Fitting a helical minibinder to a Vibrio transcriptional regulator

How can a small protein cover a surface that mixes oily side chains with charged ones? That is the problem posed by this site on a Vibrio transcriptional regulator, addressed here with a two-helix minibinder of 63 residues.

Target sequence, possibly one domain of the protein: MHLTSRFITSALNIDFDSYNGKSIHKLLFIGLSLRCDNLRYTTISTDELMSFCLCTRPTVLSAIKYLEANSFITVQRSTGGLSSYKFCSLPHFSSDLRYHDNLVSRLLDMDLSGYKLKSIHKLVLICMASASDFDYSVSLTVQEIMSFCLATKPTVINAIKHLESLGIVAVTQKSGSSNVYYLLLDFFPTDGLKLLGALKGFNEFPQIERETPEQMMEKNERAIRSVGLDKLISGLDLEGTSEE

Starting binder sequence: SKAEKYARYPRKLFKLHRAIEILSKENDGSPETDKYIGILANQFYAVFQLWERVVKEIREDRQ

Predicted starting complex, target first:
């Protein structure tokens, strides 16, 4: 299921600080935006929201009440047991925003359950992914991360240290201003490549390789050029933005 | 130079993945389209292995 880049980008850039919002409110709103349809509805269970936000049911329910009280959403329920959430506003379409869906949808498609993450750790990762330009690295100040996450400086610093200790993020300190963060996550799990192999008669990745990855890349690049696929690749618009 | 290697691979992976998505969505079932998807998937695999190596190098430098 494709995520709506418009609603995700809007959620990433909302000023929750003006509404006395906290990290969990922004994270939950991002979670709702991931499944938003063209009619501005998201249908999702409370259990799925708990899993997404890495928090308890009372916390999810309280955050939903906050979003409703501040007119970000309206809540509709059905007898089928799922709640529907309607976004009160259409997203703004602009490419000049600071934070973008670029890597966020791919980050959120990953199975992060194997890490010991809390809501704040996930939101810090979303911040880094949203500010990245498909390079899996980003230059951010701690103040920018604090503002995005709606969190204090100690909270952000401790979250970054936690992500470093897990090997998910590497930090390089720049002189006098910002840090460079590397997202050390495998955004392209082999399950997707196995599916593509099944669609075209391709099984899984090769069982035994006689070539180095460099030799394979060069051979495959020649194959790409020989059939003209290099022209398709060079003209591609990356993820979620209009043509640039 | 590790930053240069790092930046090069994720963008290439995204372009390859996007090309595969386009061909798969517009796939008319022709053997030629299946061949093109296979070529792109093979390249994705090769570049992915190179990217994994750079990630390992960055992690080892930070420990």
């Amino acid at each position: 299921m494709h995520l709506t880049s418009r609603f995700i980008t809007s959620a990433l850039n909302i000023d929750f600080d003006s509404y006395n919002g906290k990290s969990i409110h922004k994270l939950l709103f991002i979670g709702l935006s991931l499944r938003c349809d063209n009619l501005r509805y998201t249908t999702i269970s409370t259990d799925e929201l708990m899993s997404f936000c890495l928090c308890t049911r009372p916390t999810v329910l309280s955050a939903i009440k906050y979003l409703e009280a501040n007119s970000f959403i309206t809540v509709q329920r059905s007898t089928g047991g799922l709640s529907s959430y309607k976004f009160c506003s259409l997203p703004h379409f602009s490419s000049d925003l600071r934070y973008h869906d670029n890597l966020v949808s791919r980050l959120l498609d990953m199975d992060l359950s194997g890490y010991k993450l809390k809501s704040i750790h996930k939101l810090v990762l979303i911040c880094m992914a949203s500010a990245s330009d498909f390079d899996y690295s980003v230059s951010l100040t701690v103040q920018e991360i604090m503002s995005f996450c709606l969190a204090t400086k100690p909270t952000v610093i401790n979250a970054i240290k936690h992500l470093e200790s897990l090997g998910i993020v590497a930090v390089t300190q720049k002189s006098g201003s910002s840090n460079v963060y590397y997202l050390l996550l495998d955004f392209f799990p082999t399950d997707g490549l196995k599916l593509l192999g099944a669609l075209k008669g391709f099984n899984e990745f090769p069982q035994i390789e006689r070539e180095t990855p460099e030799q394979m890349m060069e051979k495959n690049e020649r194959a790409i050029r020989s059939v003209g696929l290099d022209k398709l690749i060079s003209g591609l618009d990356l993820e979620g933005t209009s043509e640039e | 130079s590790k930053a240069e290697k790092y930046a090069r691979y994720p963008r290439k992976l995204f372009k390859l993945h996007r090309a595969i998505e386009i061909l798969s969505k517009e796939n008319d079932g022709s053997p030629e389209t299946d061949k093109y998807i296979g070529i792109l998937a093979n390249q994705f695999y090769a570049v992915f292995q190179l990217w994994e190596r750079v990630v390992k190098e960055i992690r080892e430098d930070r420990q």

Structures and effects on binding are all computed rather than measured, reflecting a prediction model's assessment of the interface. Mutations are always in the binder, and each design is built from and compared with the best so far, called the working design.

Problem: What does V55->K do in the second helix?

Solution: Predicted binding is stronger. Valine rests against target L184, and lysine preserves that contact while adding a salt bridge to target D186. A hydrocarbon stem with a positive tip appears to suit these neighbors. This becomes the working design.

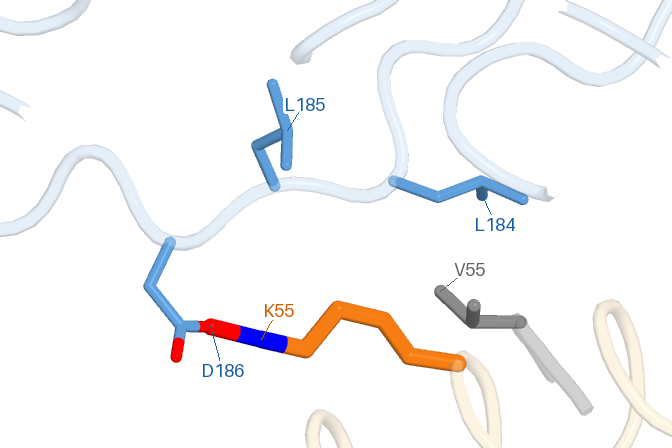
V55->K beside target L184 and D186, with the old side chain gray, the new one orange and target residues blue. Throughout, dashed lines are the polar contacts of just the one model drawn; some don't hold up in repeat predictions, and the text doesn't count them.

Problem: How does F14->L + Y36->L + A46->M fare?

Solution: The combination is computed to be unfavorable and is dropped. Binder F14 spans a broad target patch including R106, Y136 and F188, whereas leucine reaches only F134 and L238. Binder L36 retains target V227 and L229, while M46 trades target M217 for P213. Losing the ring at 14 is a plausible cause, though it is not isolated.

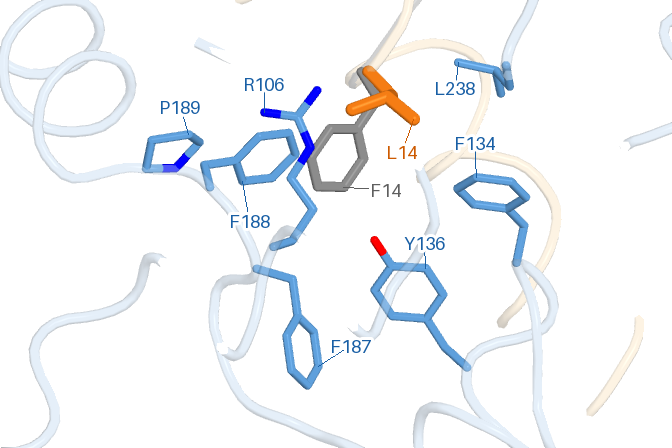
F14->L among target R106, F134, Y136, F188 and L238.

Problem: What follows from V47->R?

Solution: Predicted binding is much weaker, and the binder cannot be placed reliably. Valine lies against target M217, where a long, charged side chain is probably hard to accommodate. Valine stays.

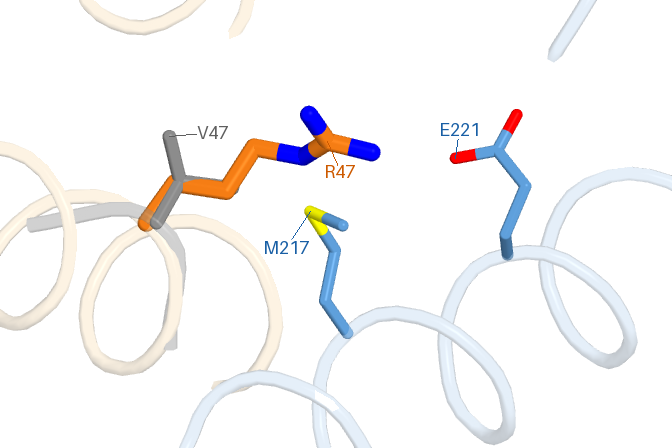
V47->R laid onto the earlier design's pose, near target M217 and E221.

Problem: What is the effect of K35->R?

Solution: Predicted binding is essentially unchanged. Both positive side chains only graze target V227, so the exchange seems to matter little. The working design keeps lysine.

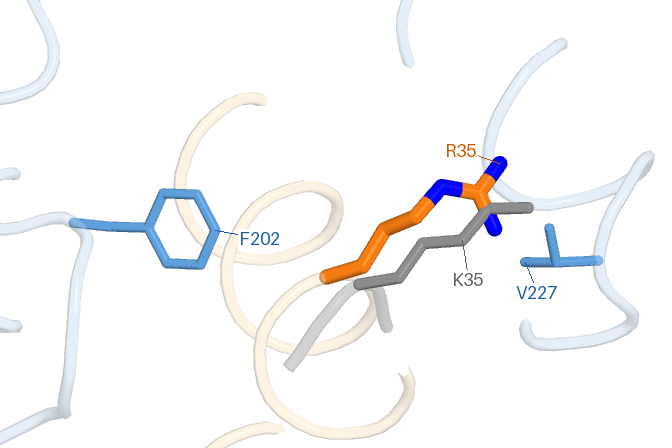
K35->R near target F202 and V227.

Problem: What happens with L13->A + V47->I + K55->Y?

Solution: This design is expected to be a weaker binder and is set aside. Binder A13 still meets target F188 and adds P189, and binder I47 retains target M217. Tyrosine at 55, however, gives up the bridge to target D186 and most contact with L184, which may explain the decline.

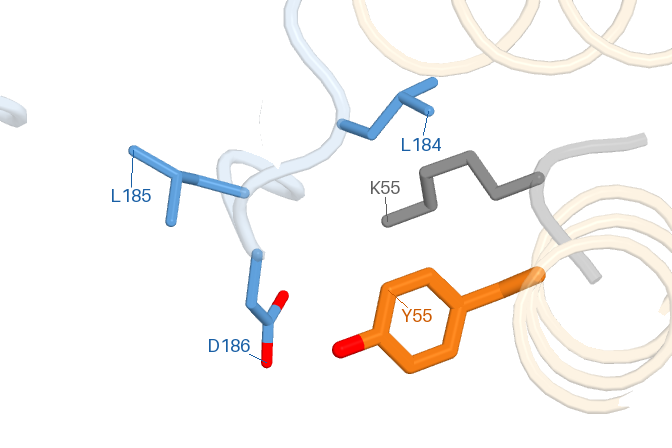
K55->Y beside target L184, L185 and D186.

Problem: How does R11->Y affect the first helix's contacts?

Solution: It is predicted to weaken binding, so arginine remains. Tyrosine lies against target F134 and Y136 and hydrogen-bonds to the L238 backbone, but forfeits arginine's salt bridge to D133. Binder F14 also loses target F134, Y136 and F188, suggesting that the two rings compete for space.

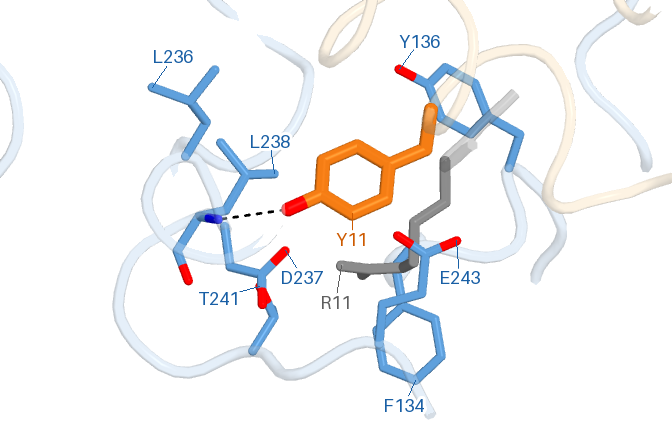
R11->Y near target F134, Y136 and L238.

Problem: What comes of K35->M + K55->E?

Solution: The pair is computed to be strongly unfavorable, yields no dependable complex and is discarded. Binder K35 hardly engages the target, but K55 pairs with target D186. Replacing that attraction with repulsion between acids is the likelier cause.

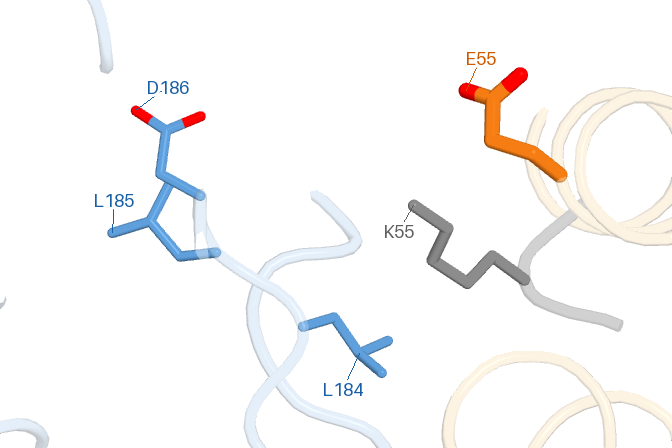
K55->E beside target L184, L185 and D186.

Problem: Where does L16->A + L50->Y + E52->K lead?

Solution: Predicted binding is far weaker, with no trustworthy bound arrangement. In the working design, which stands, L16 skims target I233, L50 sits against target P213, E214 and M217, and E52 lies near the similarly charged target D186. Any relief of that repulsion may be outweighed by lost bulk at 16 or added bulk at 50.

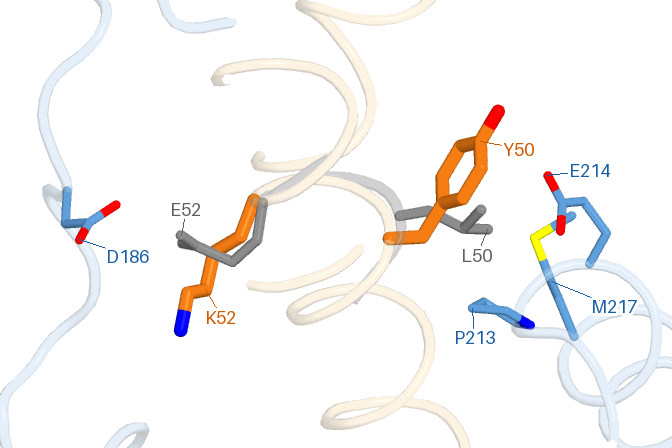
L50->Y + E52->K laid onto the earlier design's pose, near target D186, P213, E214 and M217.

Problem: How does P10->G + G38->R + L50->I compare?

Solution: It is computed to be favorable, and all three mutations carry forward. Glycine gives up most of proline's contact with target D135 and Y136, position 38 still only brushes target F202, and isoleucine keeps leucine's partners. Elsewhere, binder Y6, Y9 and R11 gain packing against target L183, M217 and D135, respectively, while binder F14 loses some. These shifts offer no clear explanation.

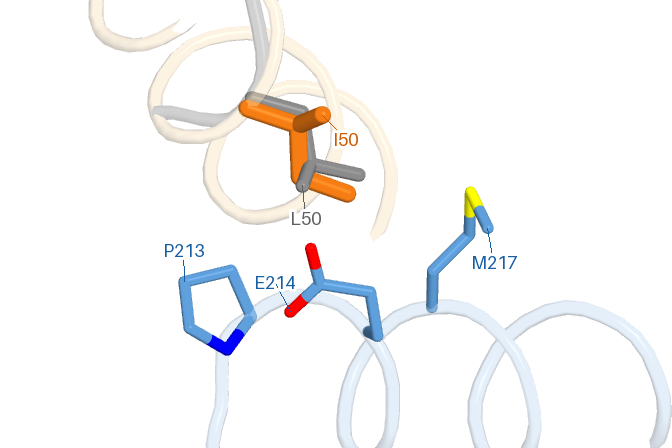
L50->I against target P213, E214 and M217.

Problem: What does K35->R + F48->R bring?

Solution: The pair is predicted to strengthen binding, and both mutations join the working design. Binder F48 has no consistent partner at this stage, whereas R48 forms a salt bridge with target D186. Binder R11 also gains a bridge to target D135. Because R35 remains peripheral and made little difference in an earlier background, R48 is the more likely contributor.

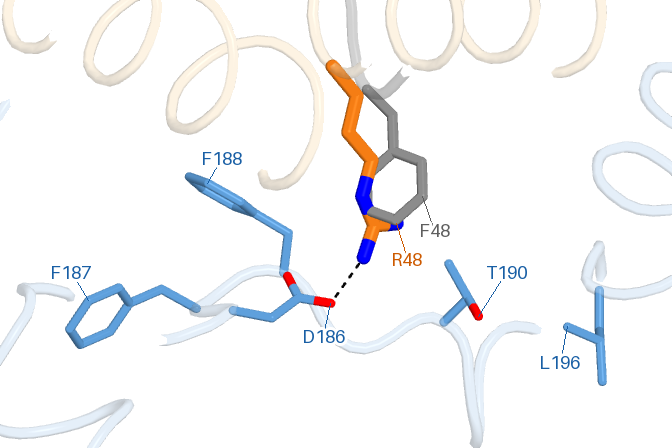
F48->R near target D186, F188 and T190.

Problem: What results from H17->M + L23->I + R53->M?

Solution: The design is expected to be a much weaker binder and is not kept. Histidine hydrogen-bonds to target R106 and the P189 backbone, while its replacement holds only F188. Binder I23 retains target L232, but M53 loses the salt bridge to target E214. Removing these polar links probably costs more than nonpolar packing returns.

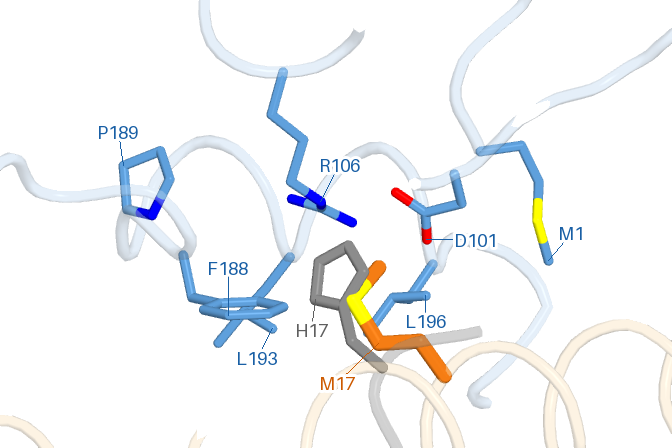
H17->M near target R106, F188 and P189.

Problem: And I50->L + W51->R + R59->I?

Solution: Predicted binding is far weaker, leaving the working design unchanged. Position 50 keeps its partners. Arginine at 51 retains target Y136 but loses tryptophan's contact with F188, and isoleucine at 59 loses both target L184 and a hydrogen bond to the G167 backbone. Binder Y6 sheds contacts too, so the damage may be shared across several positions.

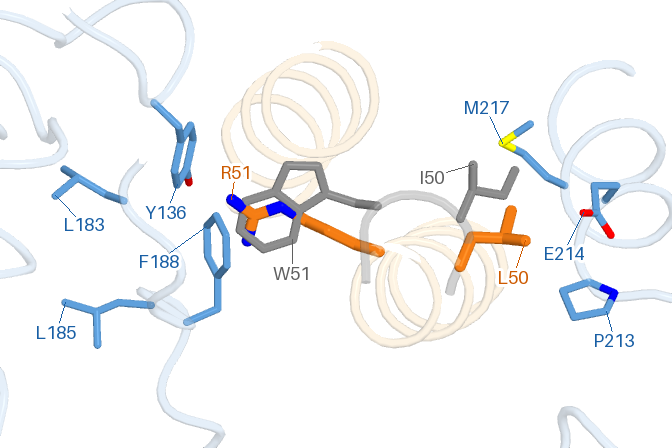
I50->L + W51->R with target Y136, F188, P213 and M217.

Problem: What does L16->A do alone?

Solution: It is predicted to weaken binding greatly, leaving the binder's placement uncertain. Leucine scarcely reaches target I233, so direct contacts do not explain this. It may instead brace the binder's helices, and its loss could also account for the earlier triple mutant containing L16->A. Leucine is retained.

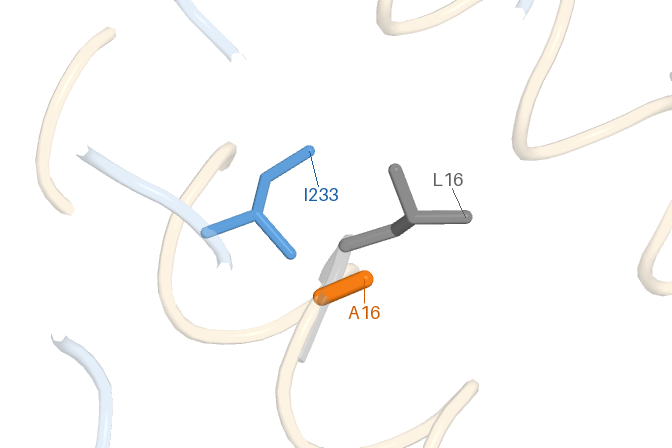
L16->A laid onto the earlier design's pose, near target I233.

Problem: How does G10->F + Q43->I turn out?

Solution: It is computed to be highly unfavorable and is dropped. Phenylalanine reaches target L103, F134 and F188, among others, but glycine's backbone hydrogen bond to target Y136 disappears. Isoleucine cannot reproduce glutamine's hydrogen bonds to target E221 and the M217 backbone. Crowding at 10 or lost polar bonds could be responsible.

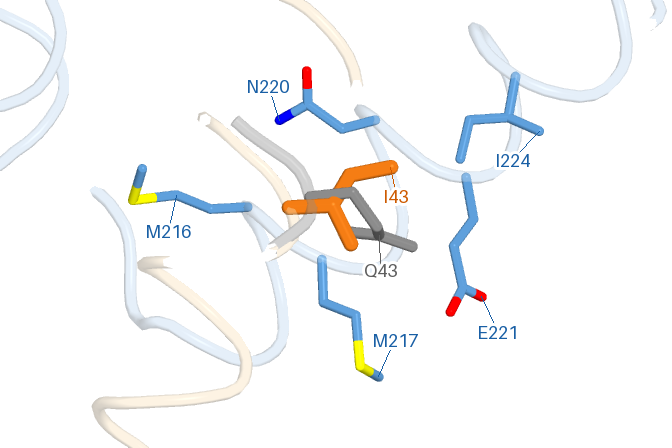
Q43->I among target M217, N220, E221 and I224.

Problem: What changes with N42->K?

Solution: Predicted binding is weaker, so asparagine stays. Both residues touch target F202 and bond through their backbone to N220, leaving no obvious local cause. Farther away, binder R18 and E21 lose packing against target D101 and L193, respectively.

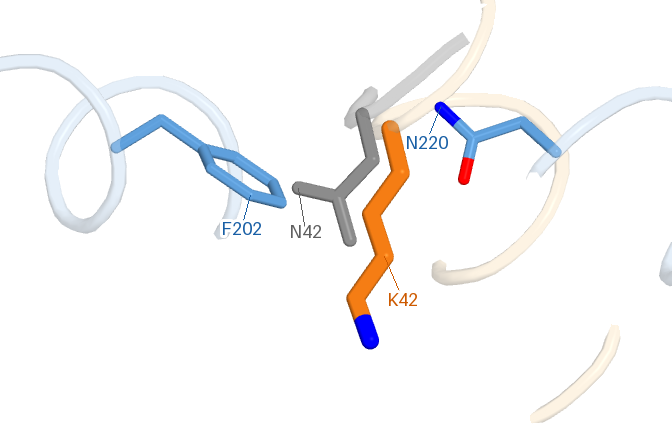
N42->K beside target F202 and N220.

Problem: What is the outcome of S24->L + Q43->M + Q49->K?

Solution: This design is expected to be a far weaker binder and is set aside. Position 24 has little target contact either way, and 49 keeps target P213. Methionine at 43 preserves packing but, like isoleucine, loses the hydrogen bonds to target M217 and E221. That recurrence suggests glutamine matters, although neither design changes it alone.

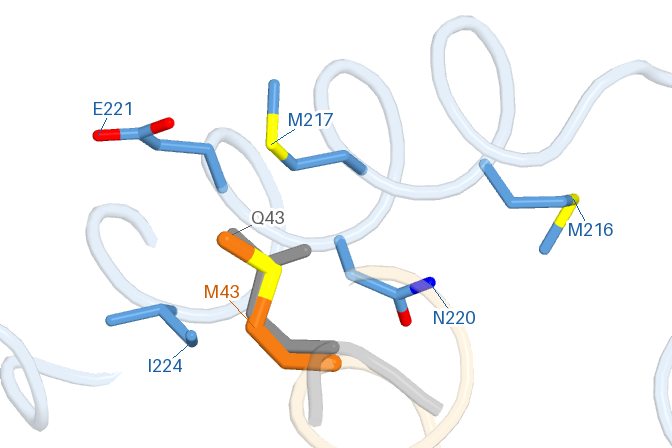
Q43->M among target M217, N220, E221 and I224.

The best design overall carries P10->G + K35->R + G38->R + F48->R + L50->I + V55->K. Its interface is confidently modelled, and its predicted binding is much stronger than that of the starting design.

Final binder sequence: SKAEKYARYGRKLFKLHRAIEILSKENDGSPETDRYIRILANQFYAVRQIWERVKKEIREDRQ

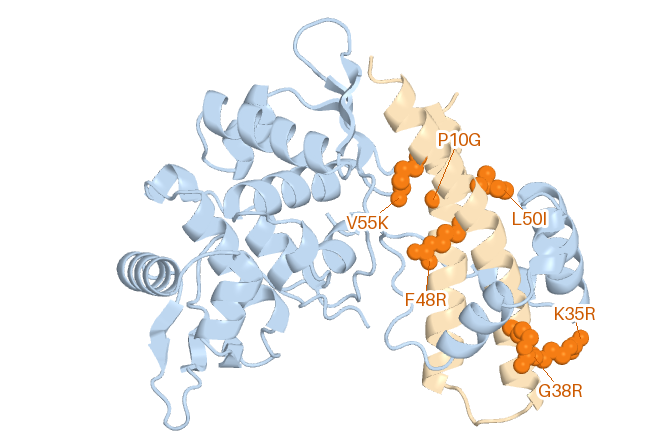
The final complex, with the target pale blue, the binder pale orange and side chains that differ from the start as orange spheres.

What, then, does this target want? The predictions favor broad nonpolar packing secured by well-placed polar groups. Binder aromatics Y6, F14 and W51 cover the target surface around F134, Y136 and F188. Binder Y36, I39 and L40 meet the target's I224, V227 and L229 patch, while compact aliphatic residues at 47 and 50 fit against target M217.

Positive side chains are favored at binder 48 and 55, near target D186. In the final model R48 holds that salt bridge, while K55 engages target L184. The predictions also support keeping binder R11 and L16 and, on the less direct evidence of combined mutations, hydrogen-bonding H17 and Q43 and the arginines at 53 and 59.

They argue against arginine at binder 47, alanine at 16, tyrosine at 11 and lysine at 42. More tentatively, they discourage an acid at 55, removing the rings at 14 or 51, and exchanging a hydrogen-bonding side chain for one that can only pack.